# Side-chain swaps in a nanobody against a YxcD family protein

Our target was a YxcD family protein from Alicyclobacillus.

Target sequence: MFGRNRRDFELSEPDIADACCDFIANRLGCMPQDVLVQLTFSDEDGFGAEITVRGIREKPMQQLDLIDAIQEYVADRDRFRGGDSGVTHVELQFAEHRGVYAIVQFL

Starting nanobody, numbered sequentially: QVQLQESGGGLVQAGGSLRLSCAASGNTFSIRFMGWYRQAPGKEREFVAGISYSGTDYADSVKGRFTISRDNAKNTVYLQMNSLKPEDTAVYYCAATTYRSPNIYWGQGTQVTVSS

Folding the sequences together gives this model.
């Protein structure tokens, strides 16, 4: 994002899953296409994601991992667009009809 | 390492159209974002359009006139430029970023000239 035309925006469940695929691929040294992400939400455990890489179950992502993945994804996208924002606030949300989504603010 | 090669530039009259192509080679599986920048004489290089697996993005000055698309089988990104204006005259550069690197890879550029 170039300039000060920023507002809260939302990432859909597929966008969050893509961010998680990138996050896992970077840390495991594999390709994002190898990673399957299933986002989760429960009243007991909060937000998370089940991770499978090439058919093998990996350590699940917890809420802080999701936030980190989203922040990395958004920062990289903003940098490619010529932006200079470094800091975001991420708020994970759940709605039964919509699934998991995120509200992202540049600070 | 990623190498980018642009093609499709040229001279066109105002109101006309051009289609730019950018072919990626090398470690293309590591590419995260691809897109286009442009630089007019005496001006800074500016973002035009970008594409990732999750979507597309455009500079305000080209929205509704330019369309970015991707052919994953060919590792090629296209910029369809319609309703061209003299202000669109610039060298257009393909750009890409990869996982695990903050650096932007650049092509050599292709000249687009829009005459009135």
């Amino acid at each position: 994002m170039f300039g000060r035309n920023r507002r809260d925006f939302e990432l859909s469940e597929p966008d969050i899953a893509d961010a998680c695929c990138d996050f896992i691929a970077n840390r495991l040294g594999c390709m994002p296409q190898d990673v399957l992400v299933q986002l989760t939400f429960s009243d007991e455990d909060g937000f998370g994601a089940e991770i499978t890489v090439r058919g093998i179950r990996e350590k699940p992502m917890q809420q802080l991992d999701l936030i980190d993945a989203i922040q990395e994804y958004v920062a990289d996208r903003d940098r490619f667009r010529g932006g200079d924002s470094g800091v975001t606030h991420v708020e994970l949300q759940f709605a039964e009809h919509r699934g998991v989504y995120a509200i992202v603010q540049f600070l | 390492q990623v190498q980018l090669q642009e093609s499709g530039g040229g001279l066109v009259q105002a109101g006309g159209s051009l289609r730019l192509s950018c072919a990626a080679s090398g470690n293309t599986f590591s590419i995260r974002f691809m897109g286009w920048y442009r630089q007019a004489p005496g001006k800074e290089r500016e973002f035009v359009a970008g594409i990732s697996y999750s979507g597309t993005d455009y500079a305000d000055s080209v929205k509704g006139r330019f369309t970015i698309s991707r052919d994953n089988a060919k590792n090629t990104v296209y910029l369809q430029m319609n309703s061209l204006k003299p202000e669109d005259t610039a060298v257009y550069y393909c750009a890409a970023t990869t996982y695990r690197s903050p650096n932007i890879y650049w092509g050599q550029g292709t000249q687009v000239t829009v005459s009135s």

Every structure and binding outcome here was computed, not measured.

## Gly35Pro and Asp57Asn

We began with the starting nanobody as the reference. Its Gly35, in CDR1, grazed the target's Phe80, and Asp57, in CDR2, formed a salt bridge with the target's Arg81. With Gly35Pro and Asp57Asn, the predicted grip loosened sharply. No reliable pose emerged. Proline may have distorted the strand, or losing the charge may have hurt.

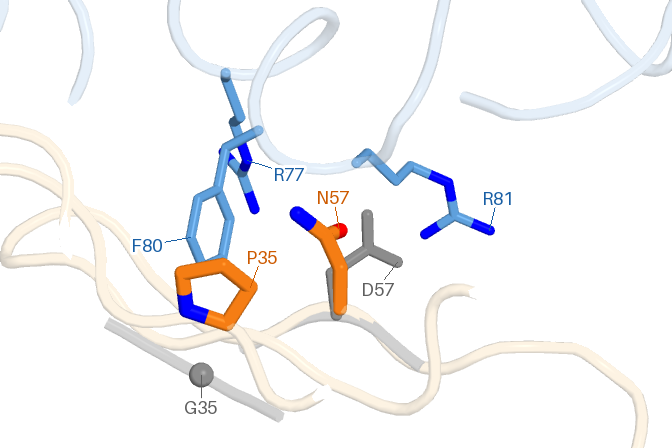
Gly35Pro and Asp57Asn on the earlier pose near target Arg77, Phe80 and Arg81, with old side chains gray, new ones orange and target residues blue. The close-ups each come from a single predicted structure, whose polar contacts are dashed; only those that persist from model to model count as bonds in the text.

## Tyr58Glu

The binder's Tyr58, in CDR2, only brushed the target's Arg81. Carrying Tyr58Glu, the nanobody was essentially unchanged in predicted binding. The glutamate found no lasting partner, so this position apparently contributed little. The reference stayed.

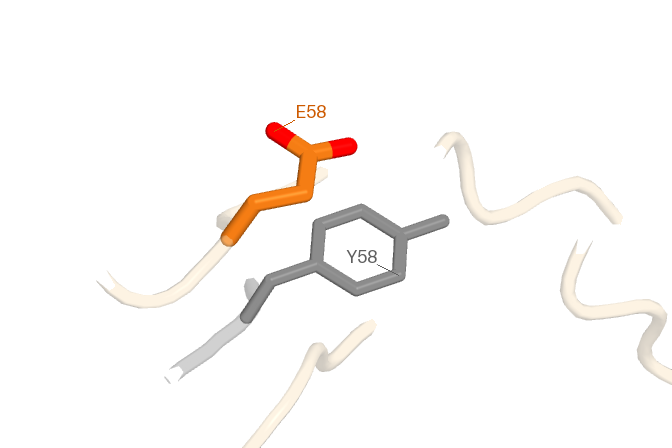
Tyr58Glu, with no target residue close enough to draw.

## Tyr99Asn and Pro102Thr

In CDR3, Tyr99 lay against the target's Asn26 and Pro32, while Pro102 skimmed its Arg79. The consequence of Tyr99Asn with Pro102Thr was weaker predicted binding. The pose became uncertain, perhaps through losing the aromatic ring, the proline's stiffness, or both.

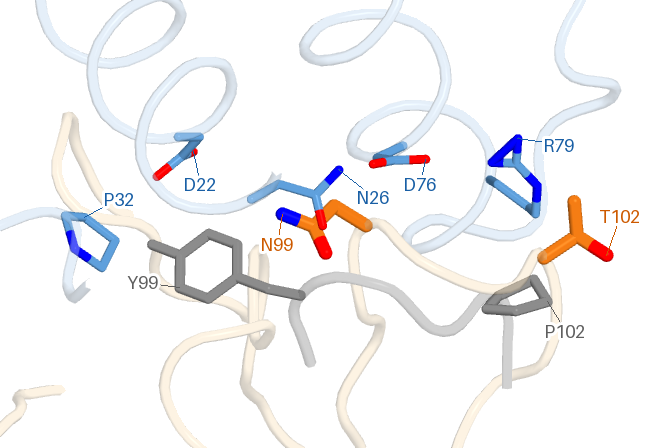
Tyr99Asn and Pro102Thr near target Asn26, Pro32 and Arg79.

## Phe29Tyr and Gly50Ala

Phe29, in CDR1, rested on the target's Met31, and Gly50, in CDR2, just reached its Phe80. With Phe29Tyr and Gly50Ala, the modelled grip neither tightened nor loosened. Tyrosine kept the Met31 contact and alanine met Phe80. These modest additions seemed to fit without helping, and neither was kept.

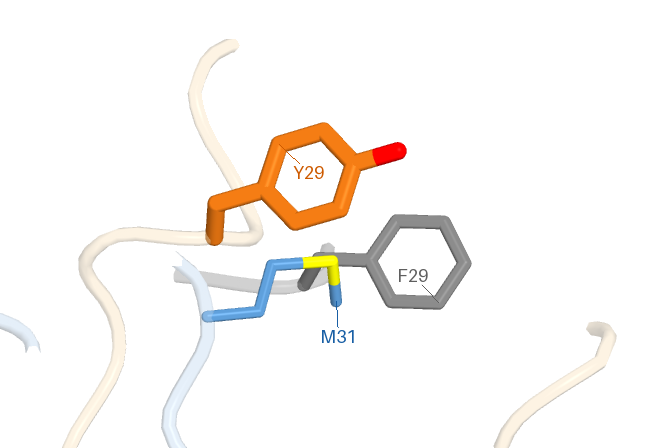
Phe29Tyr beside target Met31.

## Phe29Met and Ala95Trp

This trial again changed Phe29, on the target's Met31, along with CDR3's Ala95, which sat against the target's Phe80. Carrying Phe29Met and Ala95Trp, the binder was impaired in predicted binding. It had no dependable pose. Tryptophan plausibly crowded Phe80, though the methionine may share the blame.

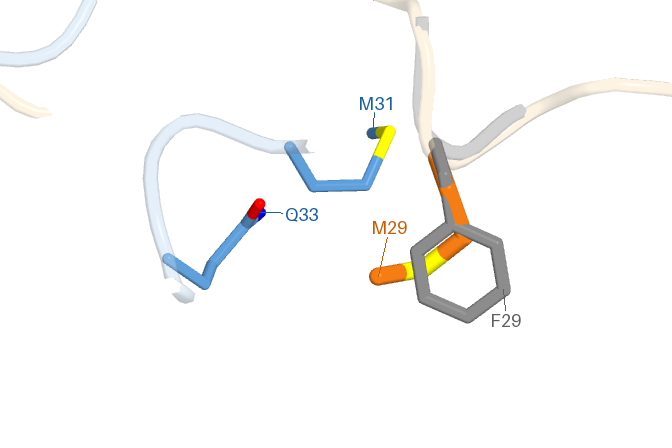
Phe29Met on the earlier pose, near target Met31 and Gln33.

## Tyr58Val and Tyr99Ala

Here two binder tyrosines changed: Tyr58, at the edge of the target's Arg81, and Tyr99, against its Asn26 and Pro32. The computed consequence of Tyr58Val with Tyr99Ala was weakened binding. The pose was again unresolved. Since position 58 had tolerated glutamate, losing Tyr99 was the likelier cause.

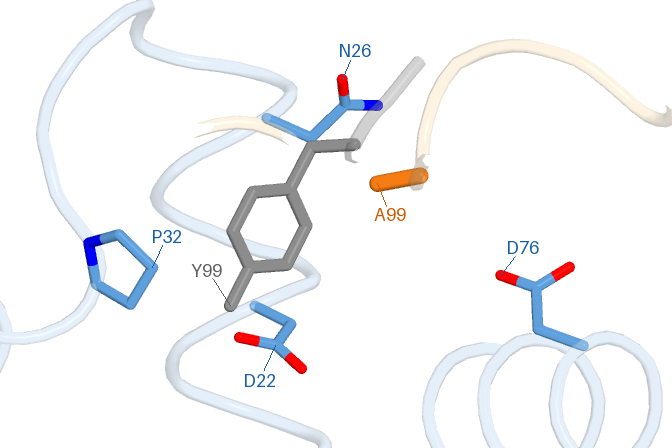
Tyr99Ala near target Asp22, Asn26, Pro32 and Asp76.

## Phe33Leu and Thr97Leu

Phe33, in CDR1, covered the target's Asp76, Arg77 and Phe80, and Thr97, in CDR3, also touched Phe80. With Phe33Leu and Thr97Leu, the predicted grip tightened, and this became the reference.

Leu33 kept Arg77 and Phe80, Leu97 took up Asp76 alongside Phe80, and the binder's Ile104 joined in on that ring. Branched hydrophobic side chains probably enclosed it better, though we could not credit either swap alone.

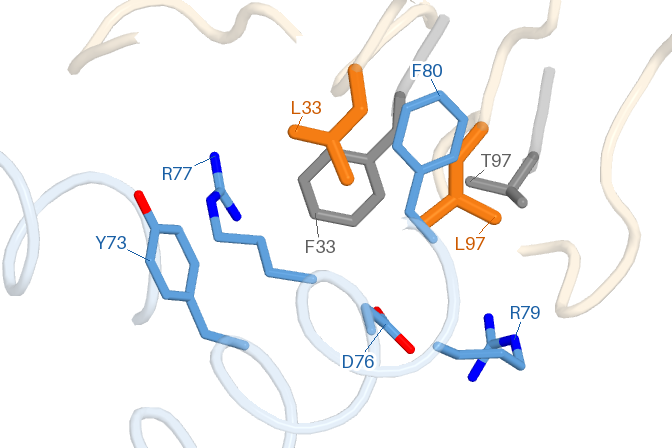
Phe33Leu and Thr97Leu around target Asp76, Arg77 and Phe80.

## Ser30Gly and Ala95Ser

Ser30, in CDR1, had no regular partner, while Ala95 adjoined the target's Phe80. Carrying Ser30Gly and Ala95Ser, the binder was about level with the reference in predicted binding. Gly30 grazed the target's Met31. Ser95 still met Phe80, but the binder's Phe47 and Ile104 left that ring. Gains and losses may have cancelled, and we kept the reference.

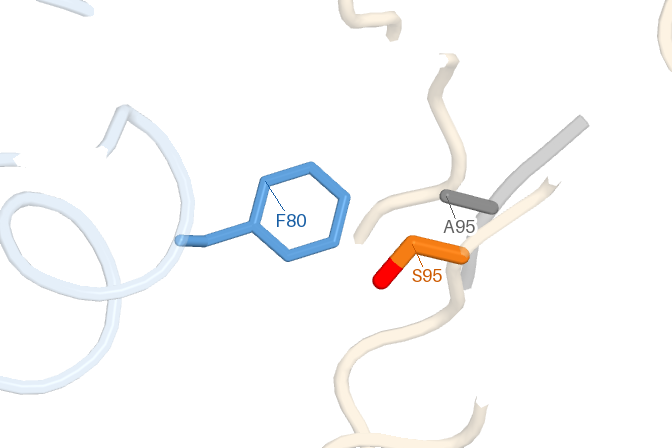
Ala95Ser beside target Phe80.

## Ser52Asn

Ser52, in CDR2, lightly touched the target's Arg77. The consequence of Ser52Asn was weakened binding in the model. No trustworthy pose remained. Asparagine may have been too large, but so faint a contact hardly explained the loss.

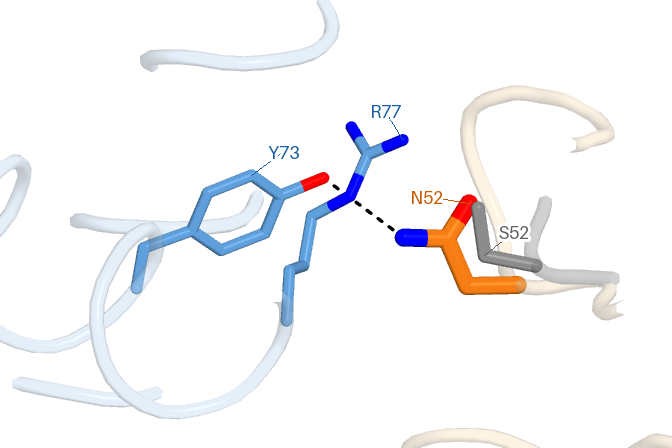
Ser52Asn near target Tyr73 and Arg77.

## Arg100Gly

In this reference, CDR3's Arg100 merely skirted the target's Asn26, Gly29 and Cys30. With Arg100Gly, the predicted grip held about steady. Glycine still brushed Asn26, suggesting that the long side chain did little in this pose. Arginine stayed.

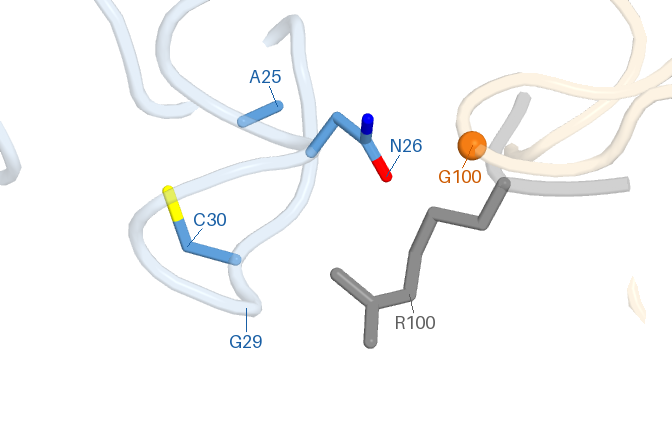
Arg100Gly near target Ala25, Asn26, Gly29 and Cys30.

## Thr98Arg

Thr98, also in CDR3, made no consistent contact with the target. Carrying Thr98Arg, the binder was greatly improved in predicted binding, and it became the reference.

The arginine itself only grazed the target's Asp76, but the pose shifted. The binder's Tyr99 left Pro32, settled against Asp22, Phe23 and Asn26, and hydrogen-bonded to Arg27 and Glu72. The binder's Arg100 now formed a salt bridge with Glu72, and its Ser52 hydrogen-bonded to Arg77. The benefit seemed to come through this rearrangement.

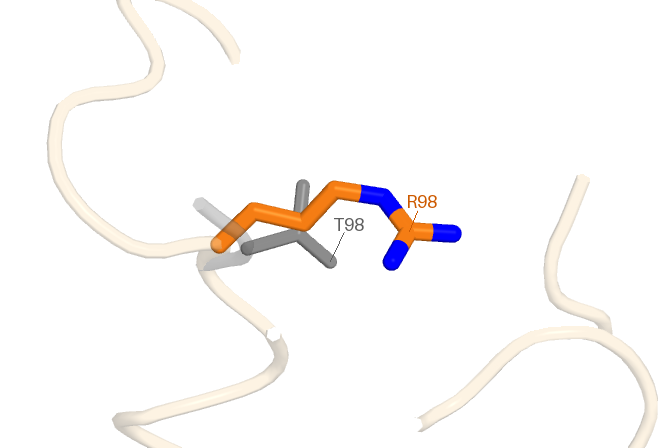
Thr98Arg, with the old binder laid onto the new pose and no target residue close enough to draw.

## Tyr99Val

The binder's Tyr99 now engaged the target's Asp22, Phe23, Asn26, Arg27 and Glu72. The predicted consequence of Tyr99Val was severely weakened binding. Valine reached only Asn26, presumably because it lacked both the ring's reach and the hydrogen-bonding hydroxyl.

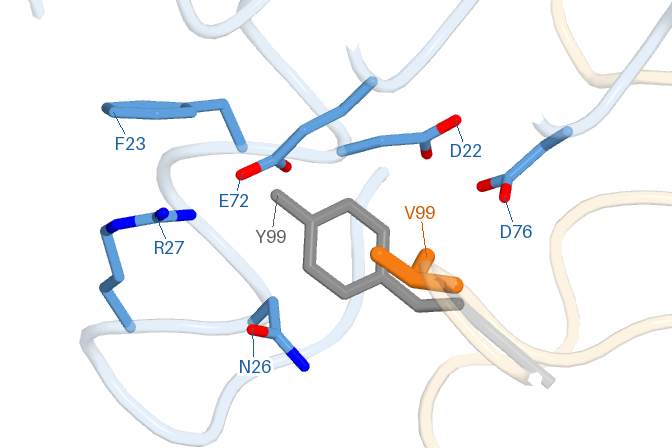
Tyr99Val among target Asp22, Phe23, Asn26, Arg27 and Glu72.

## Ser54Gly and Arg98Asn

Ser54, in CDR2, hydrogen-bonded to the target's Asp18, and Arg98 lay at the fringe of its Asp76. With Ser54Gly and Arg98Asn, the modelled grip loosened. Glycine lost the hydrogen bond, asparagine still skimmed Asp76, and the binder's Tyr53 left the target's Gln33. Either the missing hydroxyl or the missing charge could have been responsible.

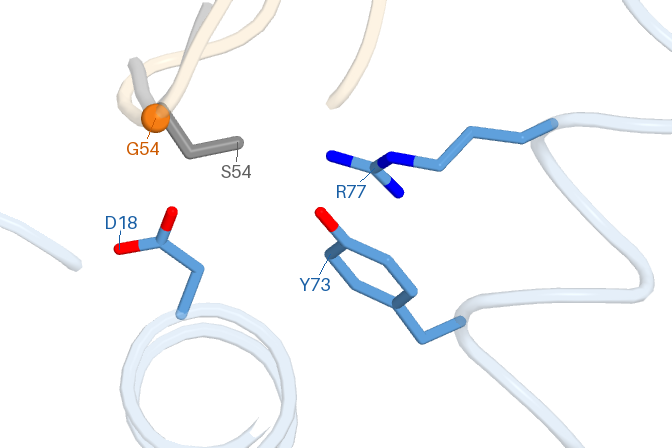
Ser54Gly near target Asp18, Tyr73 and Arg77.

## Leu33Tyr

The binder's Leu33 now nestled against the target's Asp76, Arg77 and Phe80. Carrying Leu33Tyr, the nanobody was impaired in predicted binding. Tyrosine kept those partners, but neighbouring contacts reshuffled: the binder's Ser30 gained a hydrogen bond to Asn26, while its Ser52 lost the one to Arg77. The bulkier ring probably displaced its neighbours.

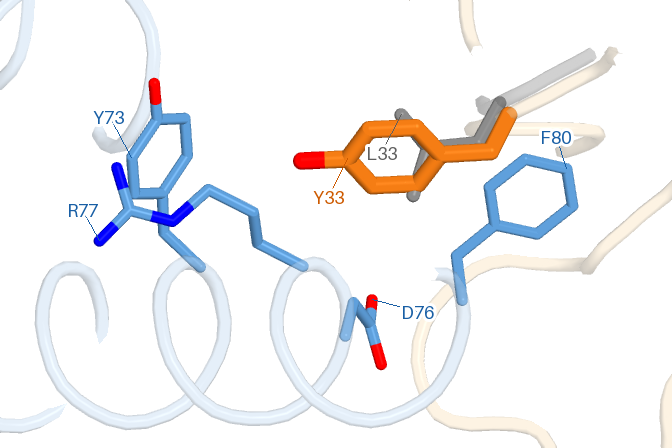
Leu33Tyr against target Asp76, Arg77 and Phe80.

## Tyr99Phe and Arg100Trp

The binder's Tyr99 hydrogen-bonded to the target's Arg27 and Glu72, and Arg100 paired with Glu72 despite lying near the positive Arg27. The consequence of Tyr99Phe with Arg100Trp was far weaker predicted binding.

The pose moved, putting Phe99 on the target's Asp22 and Pro32, and Trp100 along Asn26 and Gly29 through Met31. The new contacts apparently could not replace the polar links to Glu72 and Arg27, though neither swap was tested alone.

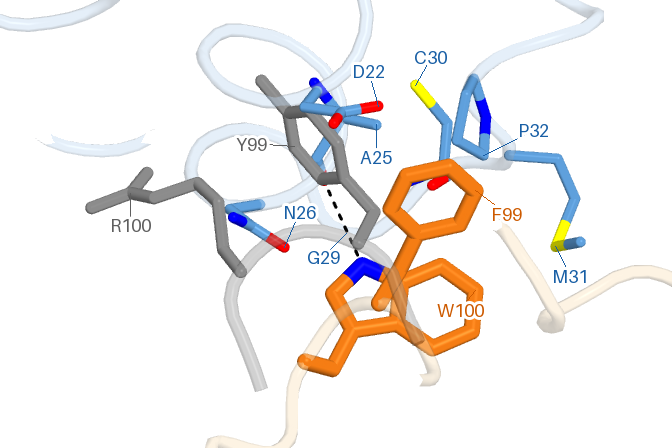
Tyr99Phe and Arg100Trp near target Asp22, Asn26, Met31 and Pro32, with the old binder laid onto the new pose.

## Asp57Glu

The binder's Asp57 still formed its salt bridge with the target's Arg81. With Asp57Glu, the predicted grip loosened. The bridge survived, but hydrogen bonds from the binder's Ser52 to Arg77 and its Tyr58 backbone to Arg81 disappeared. The extra methylene likely upset the spacing along CDR2.

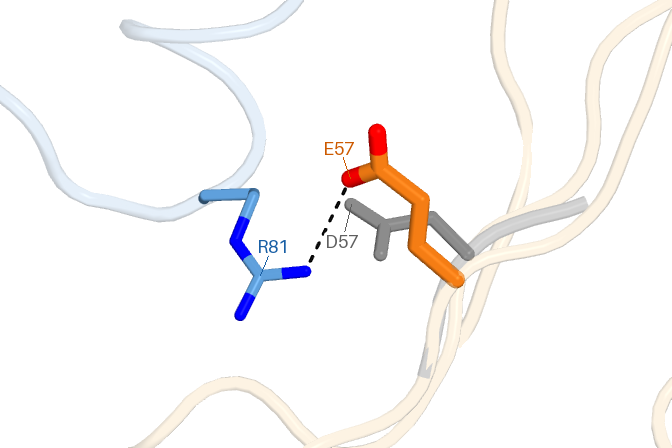
Asp57Glu facing target Arg81.

## The resulting design

The best design carried Phe33Leu, Thr97Leu and Thr98Arg. It was predicted to bind far better than the start, with a confidently modelled interface.

Final sequence: QVQLQESGGGLVQAGGSLRLSCAASGNTFSIRLMGWYRQAPGKEREFVAGISYSGTDYADSVKGRFTISRDNAKNTVYLQMNSLKPEDTAVYYCAALRYRSPNIYWGQGTQVTVSS

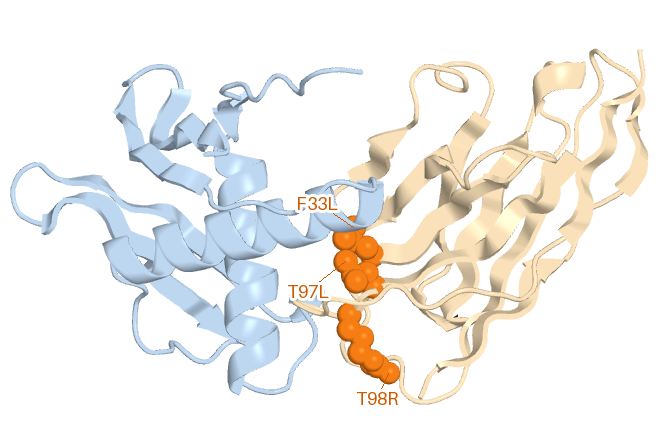
The final complex, target pale blue and binder pale orange, with side chains that differ from the start as orange spheres.

## What this target wants

The predictions favored a hydrophobic enclosure for the target's Phe80, built from the binder's Leu33, Phe47, Ala95, Leu97 and Ile104. In CDR3, they favored arginine at 98, apparently for the pose it promoted, and tyrosine at 99, reaching the target's Phe23, Arg27 and Glu72. The binder's Arg100 paired with Glu72 in that pose, though it had been dispensable earlier. In CDR2, short polar side chains suited best: Ser52 for the target's Arg77, Asp57 for Arg81 and, less certainly, Ser54 for Asp18.

The predictions argued against shrinking the binder's Tyr99, putting tyrosine at 33, or lengthening 52 or 57. Proline at 35 and tryptophan at 95 or 100 were also suspect, although each was tried only alongside another swap.